Engineer: The target is an RNase H type-1 domain-containing protein from Araneidae, possibly just one domain: MEIYTDGSAMDGRYGSGLVVLYYGQKIHSEMRRLEDYASVYQAELVAIHMALTWSLSLKEVTSINLYSDSRSALQALADPSNTSELVLEVKRIRELEIARRLVFLHWVKAHVGYLGNELADESAKEATKLNNVGGTWKKPRSRISKT

The starting antibody Fv is: VH: QVQLQESGPGLVAPSQSLSITCTVSGFSLTYYSVNWVRQPPGKGLEWLGMIHGSGGTSYNSALKSRLSISKDNSKSQVFLKMNSLHTDDTARYYCARTLYQSLDYWGQGTTVTVSS VL: DIVLTQSPASLSASVGETVTITCRASGNVINYLAWYQQKQGKSPQLLVYYANNLADGVPSRFSGSGSGTQYSLKINSLQPDDFGSYYCQHSIDVYTFGGGTKLEIK

Computed backbone of the complex, before any changes:
Amino acid sequence: MEIYTDGSAMDGRYGSGLVVLYYGQKIHSEMRRLEDYASVYQAELVAIHMALTWSLSLKEVTSINLYSDSRSALQALADPSNTSELVLEVKRIRELEIARRLVFLHWVKAHVGYLGNELADESAKEATKLNNVGGTWKKPRSRISKT
Amino acid sequence: QVQLQESGPGLVAPSQSLSITCTVSGFSLTYYSVNWVRQPPGKGLEWLGMIHGSGGTSYNSALKSRLSISKDNSKSQVFLKMNSLHTDDTARYYCARTLYQSLDYWGQGTTVTVSS
Amino acid sequence: DIVLTQSPASLSASVGETVTITCRASGNVINYLAWYQQKQGKSPQLLVYYANNLADGVPSRFSGSGSGTQYSLKINSLQPDDFGSYYCQHSIDVYTFGGGTKLEIK
């Protein structure tokens, strides 16, 4: 099972998107608009979080291959000393998934014709056009990181 | 015990907006997806969209421009908003939980009539 | 989007009979297909998920089968409580329901 994730910025808005391919067929897609004070880096991490959270709902899947074109997001997840709130939340969800199945994170070069990456990019761009920021997952202002 | 319950306006005028609330119990909105499904009188089921545990959304392609799904995890509530209502939007509206790519628990539904 | 076509649209049968309802997809749904029962005036209830897995509490006289683009729900030894409407649904990207099959007592 292959999951492609991407983050995008358009007109001061940020979006996260993902596409799931199974035997080459798109079986799932998601989009989420982020707060206007976000970044593309945060949008990339949120996209990975969305993918790992969705895969918790799967029954008999033995392995997940997750693809991102963000070296900085993947490096942040690989760094045991990175304690930023969003990175820790993605690491927590990843630990839940690793207990259930094999999870592989892969870097892919952007804009070189990977269909899954192109579909994820389109989903992330569409997410910037949503009317609402997705869900109420938002820490109280006093708990937001001061980075 | 898993439960879902819809609450809506009953009667809405054409061109106005529809807002429906789904209140859930017995499971966490942080891990489960919730769907919106409608059924016009005497007709079949139509999937509208869903909100995932992550806060990501997926929408019916034909209705996407008129739909917005959001939630409040702390209140265990999922919200459906539909703009630019037509009389064809008259239906019973359900919320339902996803498990294993299927809708395992449904609310009892709420009837919305779009009429002048 | 993948379209689901159910056959038949309506069906009359007697208690004790065995019936089969079919669902044809316009594209491969790779067993991401569910079946629901809806009794008059009630909410739908999940019967089958992933093409052939019974939901909790569903009697073993119900069974799902098929692959690719062709799927079936079989009801052995019909009971009075089995009459109502049946829907198939795929979960490929956007969820789509079939048109339904009304099962009536003969």

Where do they meet?

Analyst: Mainly along the target's strand Q25 to R32, its helix around M50 to S57, and the following loop. Binder residues carry H: or L: for heavy or light chain, target residues have no prefix, and numbering is sequential along each chain. All structures, and all verdicts on binding, are computed rather than measured.

Engineer: H:H52 packs against H28 and E30, H:T57 hydrogen-bonds to M31's backbone, and H:Y100 rests on K59. What does H:H52F+H:T57A+H:Y100L do to affinity?

Analyst: It sharply reduces predicted affinity. No reliable pose emerges, so contacts cannot identify the culprit.

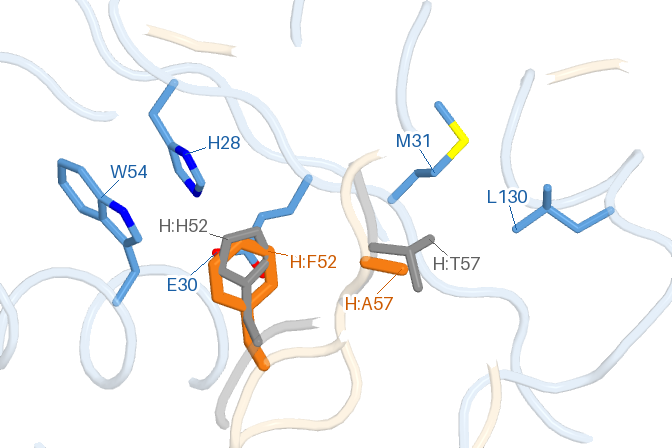
H:H52F+H:T57A is shown near H28, E30 and M31, with old side chains gray, new ones orange and target residues blue. Dashes in these pictures mark polar contacts in a single prediction; a bond that most other predictions lack is treated as absent in the text.

Engineer: Is H:H52Y+H:T57P, at those same strand contacts, an upgrade?

Analyst: No, a large predicted downgrade. Tyrosine still meets H28 and E30, but the pose shifts and the M31 bonds vanish. Proline lacks a backbone NH, which may spoil strand pairing.

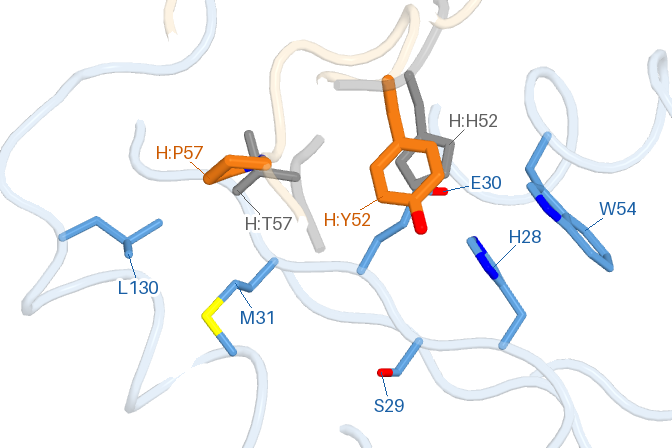
H:H52Y+H:T57P appears beside H28 through M31.

Engineer: H:Y32 has no stable contact, and H:G56 grazes E30 through R32 and M50. Is H:Y32H+H:G56S better, worse or the same?

Analyst: Better, by prediction, so this candidate becomes the parent. H:H32 stays uninvolved, while H:S56 hydrogen-bonds to E30, plausibly because a hydroxyl suits that carboxylate. H:T57 loses its M31 bonds, but H:Y31 gains I93 and H:Y100 a backbone bond to S57. Neither substitution is isolated.

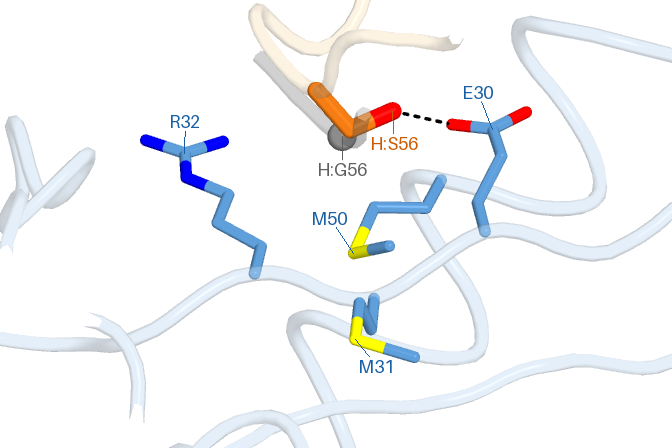
H:G56S is shown with E30, M31, R32 and M50.

Engineer: H:S56 now holds E30, H:L99 brushes S57, and H:Y100 contacts S57 through K59. Briefly: H:S56G+H:L99E+H:Y100R and binding?

Analyst: It impairs predicted binding. In a shifted pose, glycine loses the E30 bond, glutamate finds no steady partner, and arginine only skims S57. H:Y31 also releases L56, R92 and I93, so the cost is probably distributed.

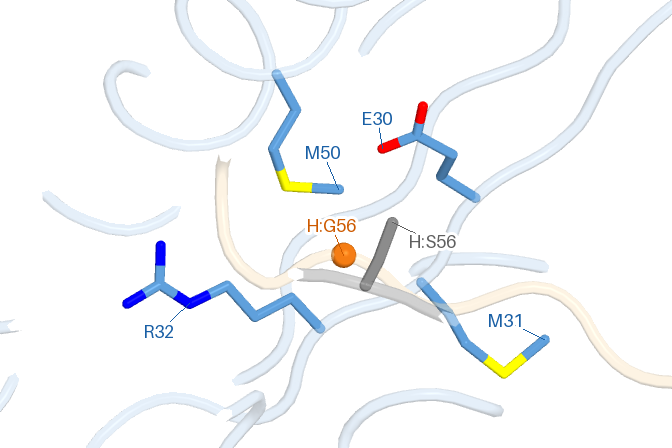
H:S56G appears near E30, M31, R32 and M50.

Engineer: H:Y31 lies against L56, I93 and L96 and hydrogen-bonds to R92, H:L99 brushes S57, and L:I92 meets I27. True or false: H:Y31L+H:L99S+L:I92R would outperform the parent.

Analyst: False, it is expected to underperform badly, with no dependable pose. Removing the tyrosine and putting a charge beside hydrophobic I27 could both hurt.

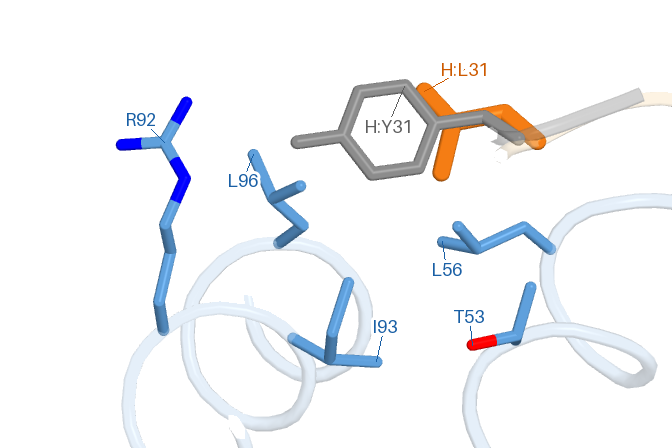
H:Y31L is laid onto the parent's pose near L56, R92 and I93.

Engineer: H:L99 and H:Y100 still face S57 through K59, and L:Y32 touches Y22 and I27. What does H:L99E+H:Y100K+L:Y32F do to affinity?

Analyst: It raises predicted affinity, and all three carry forward. H:E99 packs against S57, H:K100 keeps the S57 backbone bond and adds a salt bridge to E60, and L:F32 additionally reaches K59. Pairing lysine's positive charge with the loop's glutamate may help, though the credit cannot be divided.

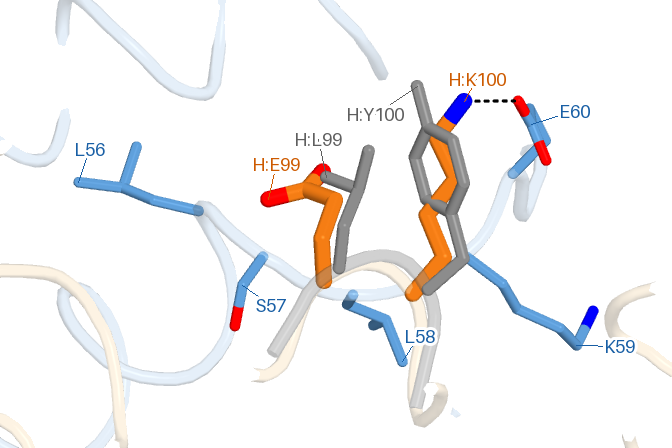
H:L99E+H:Y100K is shown along L56 through E60.

Engineer: H:S54 hydrogen-bonds to E30 and touches M50, while L:I30 rests on Y22 and Q25. Is H:S54H+L:I30L an upgrade?

Analyst: No, a steep computed downgrade. Histidine reaches R32, H49 and W137, and leucine adds Y23, but H:S54's bond to E30 and the E60 salt bridge disappear. The added contacts apparently cannot replace those polar pairings.

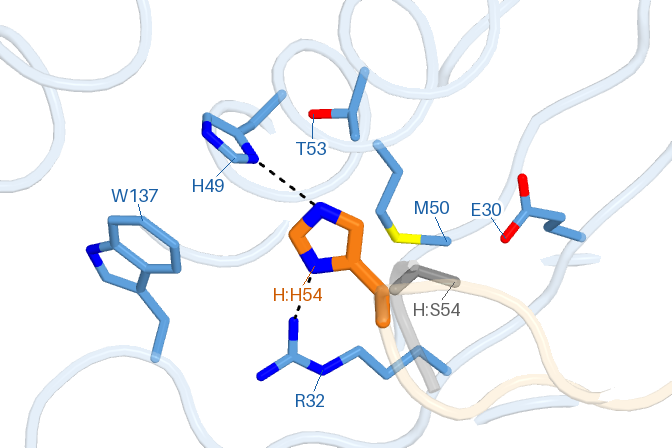
H:S54H appears among E30, R32, H49, M50 and W137.

Engineer: H:H52 meets H28 and E30, H:Q101 touches L58 and bonds to K59's backbone, and L:I30 meets Y22 and Q25. Is H:H52F+H:Q101L+L:I30N better, worse or the same?

Analyst: Far worse, as modelled. Phenylalanine keeps both neighbours, leucine lies against W54 and L58, and asparagine bonds to Q25. However, leucine cannot supply glutamine's side-chain hydrogen bond, and the E60 bridge goes too, which may explain the drop.

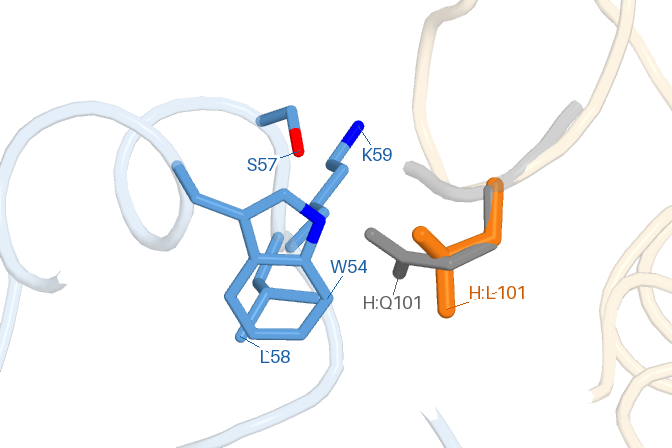
H:Q101L is shown with W54, S57, L58 and K59.

Engineer: H:T30 grazes T53, H:Y31 holds L56, I93 and R92, and H:S54 contacts E30 and M50. Briefly: H:T30L+H:Y31W+H:S54D and binding?

Analyst: It severely impairs predicted binding and leaves the pose uncertain. Aspartate might repel E30, and tryptophan might crowd the helices.

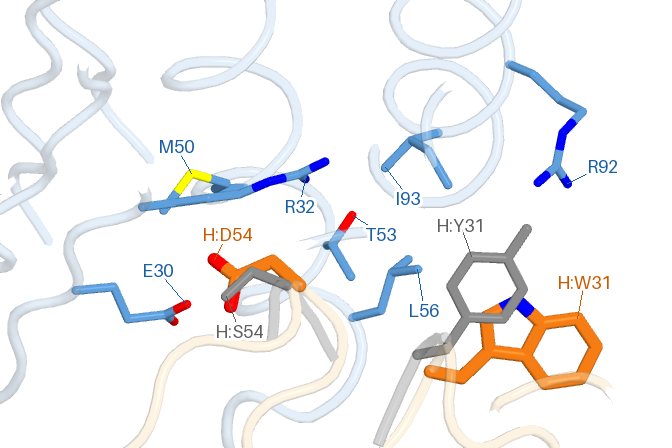
H:Y31W+H:S54D is laid onto the parent's pose near E30, M50, L56 and R92.

Engineer: H:Y31 bonds to R92, and L:I92 rests on I27. True or false: H:Y31F+L:I92V would outperform the parent.

Analyst: False, it is predicted to underperform. Both keep their packing partners, but phenylalanine has no hydroxyl for R92. That probably matters, although valine is also smaller and the E60 bridge is lost.

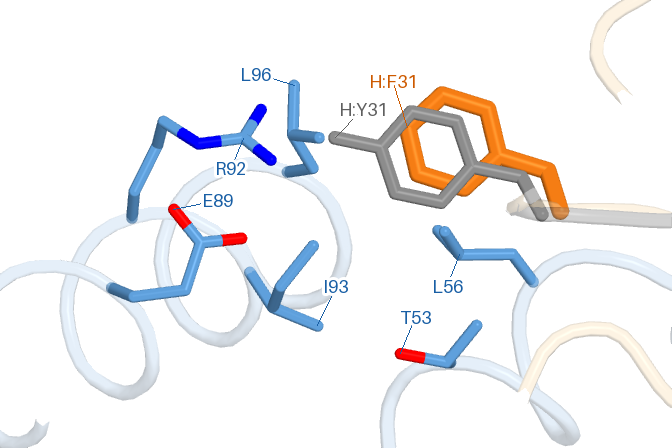
H:Y31F appears beside L56, R92 and I93.

Engineer: H:S56 touches E30 and bonds to M31's backbone, H:K100 engages S57, K59 and E60, and L:F32 meets Y22, I27 and K59. What does H:S56G+H:K100Y+L:F32Y do to affinity?

Analyst: It greatly reduces computed affinity. Glycine only skims the strand, H:Y100 lacks the S57 bond and E60 bridge, and L:Y32 retains just I27. H:T57 regains its M31 backbone pairing, but that apparently cannot offset the three reversions.

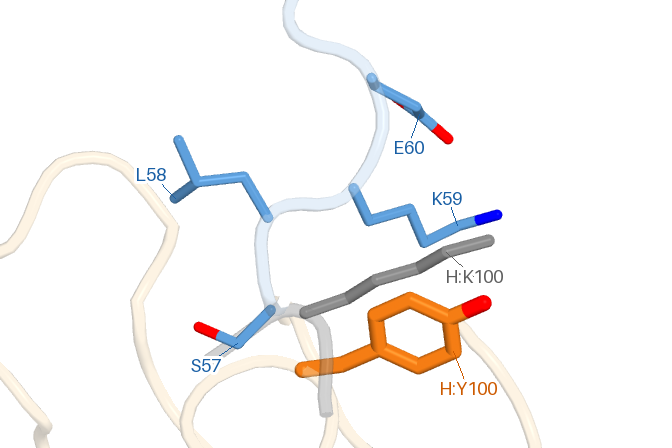
H:K100Y is shown beside S57 through E60.

Engineer: H:E99 touches S57, H:K100 bridges to E60, and L:Y50 leans on K59. Is H:E99Q+H:K100E+L:Y50E an upgrade?

Analyst: No, a predicted downgrade. H:Q99 only brushes S57, and H:E100 keeps its backbone bond but loses E60, which it presumably repels. A new salt bridge from L:E50 to K59 seems insufficient compensation.

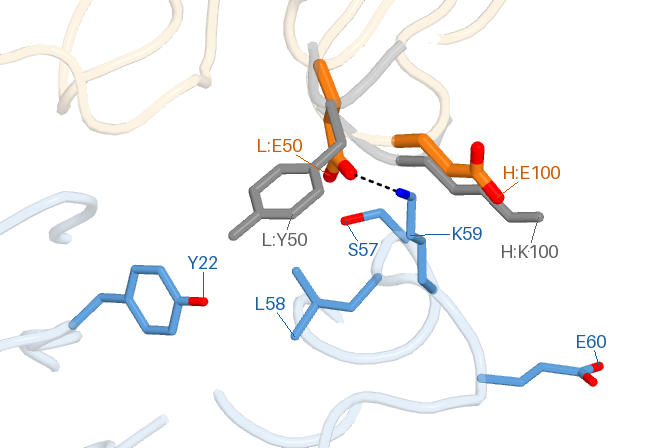
H:K100E+L:Y50E appears near Y22, S57, K59 and E60.

Engineer: H:E99 sits against S57, L:I30 against Y22 and Q25, and L:Y50 against K59. Is H:E99S+L:I30M+L:Y50F better, worse or the same?

Analyst: Much worse, by prediction. Serine hardly reaches S57, methionine keeps both partners, and phenylalanine moves to E60. Elsewhere, L:N28 loses its bond to Q25 and H:Y31 releases L56. These scattered losses may add up, but none clearly explains so large a drop.

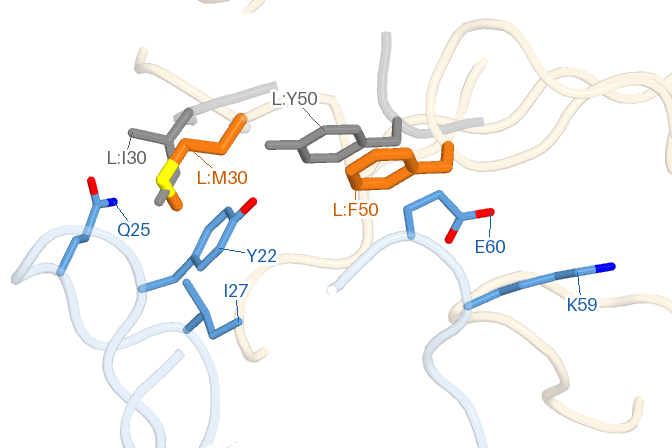
L:I30M+L:Y50F is shown with Y22, Q25, K59 and E60.

Engineer: H:S56 contacts E30 and M31, L:F32 lies among Y22, I27 and K59, and L:Y50 also touches K59. Briefly: H:S56N+L:F32I+L:Y50K and binding?

Analyst: It strongly impairs modelled binding, and the candidate has no trustworthy pose. Lysine might repel K59, and isoleucine might fill the ring's space poorly, but both are guesses.

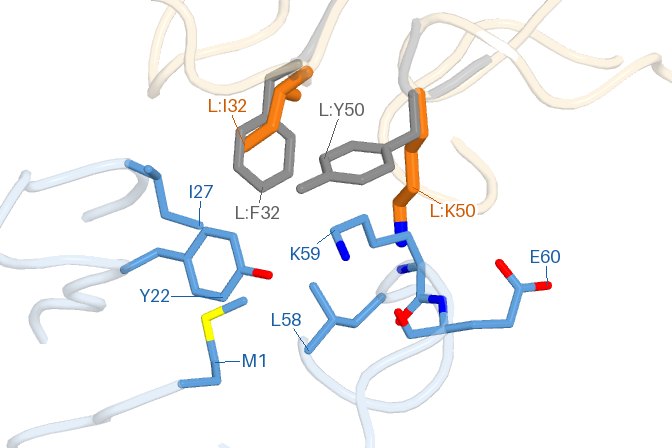
L:F32I+L:Y50K is laid onto the parent's pose near Y22, I27, K59 and E60.

Engineer: H:S33, H:G53 and L:V29 make no lasting contact with the target. True or false: H:S33T+H:G53A+L:V29I would outperform the parent.

Analyst: True, it is predicted to outperform it and becomes the new parent. H:A53 just grazes T53, and the other two still lack stable partners, so contacts do not explain the gain. Each substitution adds one carbon, which might help hold the binding loops in shape.

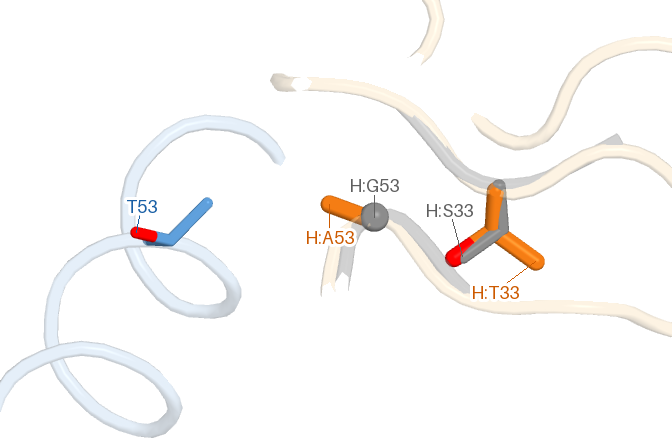
H:G53A+H:S33T appears with T53.

Engineer: H:Y31 now rests on L56 and bonds to R92, while H:H52 meets H28 and E30. What does H:Y31N+H:H52Y do to affinity?

Analyst: It sharply reduces expected affinity. H:N31 only brushes L56 and loses R92, probably because it is too short. H:Y52 keeps both partners, but nearby H:S56 loses its M31 bond, so the larger ring may disturb that loop.

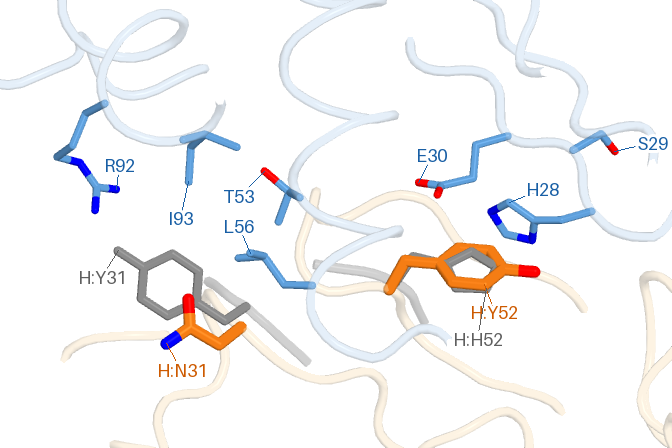
H:H52Y+H:Y31N is shown near H28, E30, L56 and R92.

Engineer: Which design comes out best overall?

Analyst: The one carrying H:Y32H+H:S33T+H:G53A+H:G56S+H:L99E+H:Y100K+L:V29I+L:Y32F. It is predicted to bind far better than the start, with a confidently modelled interface.

Its sequence is: VH: QVQLQESGPGLVAPSQSLSITCTVSGFSLTYHTVNWVRQPPGKGLEWLGMIHASGSTSYNSALKSRLSISKDNSKSQVFLKMNSLHTDDTARYYCARTEKQSLDYWGQGTTVTVSS VL: DIVLTQSPASLSASVGETVTITCRASGNIINFLAWYQQKQGKSPQLLVYYANNLADGVPSRFSGSGSGTQYSLKINSLQPDDFGSYYCQHSIDVYTFGGGTKLEIK

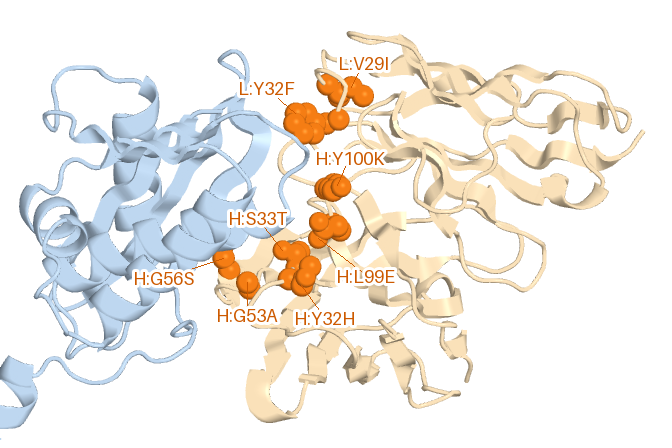
The whole final complex shows the target in pale blue and the binder in pale orange, with side chains that differ from the start as orange spheres.

Engineer: So what does this target want from a binder?

Analyst: Every candidate combines substitutions, so single-position preferences are inferences. Around H28 to M31, the predictions favor histidine at H:52 and small hydrogen-bonding serines at H:54 and H:56. At the helices they favor H:Y31, with a ring for L56 and a hydroxyl for R92. From S57 to E60 they favor H:E99 against S57, H:K100 bridging to E60, H:Q101 bonding to K59's backbone, L:Y49 bonding to E60, and L:Y50 against K59.

The Y22 and I27 patch appears to suit hydrophobic L:I30, L:F32 and L:I92, with L:N28 bonding to Q25 and acidic L:D93 pairing with K26 and the strand's backbone. The predictions disfavor larger rings at H:52, bulk or negative charge at H:54, proline at H:57, glutamate facing E60, charge beside I27, and replacing H:Y31.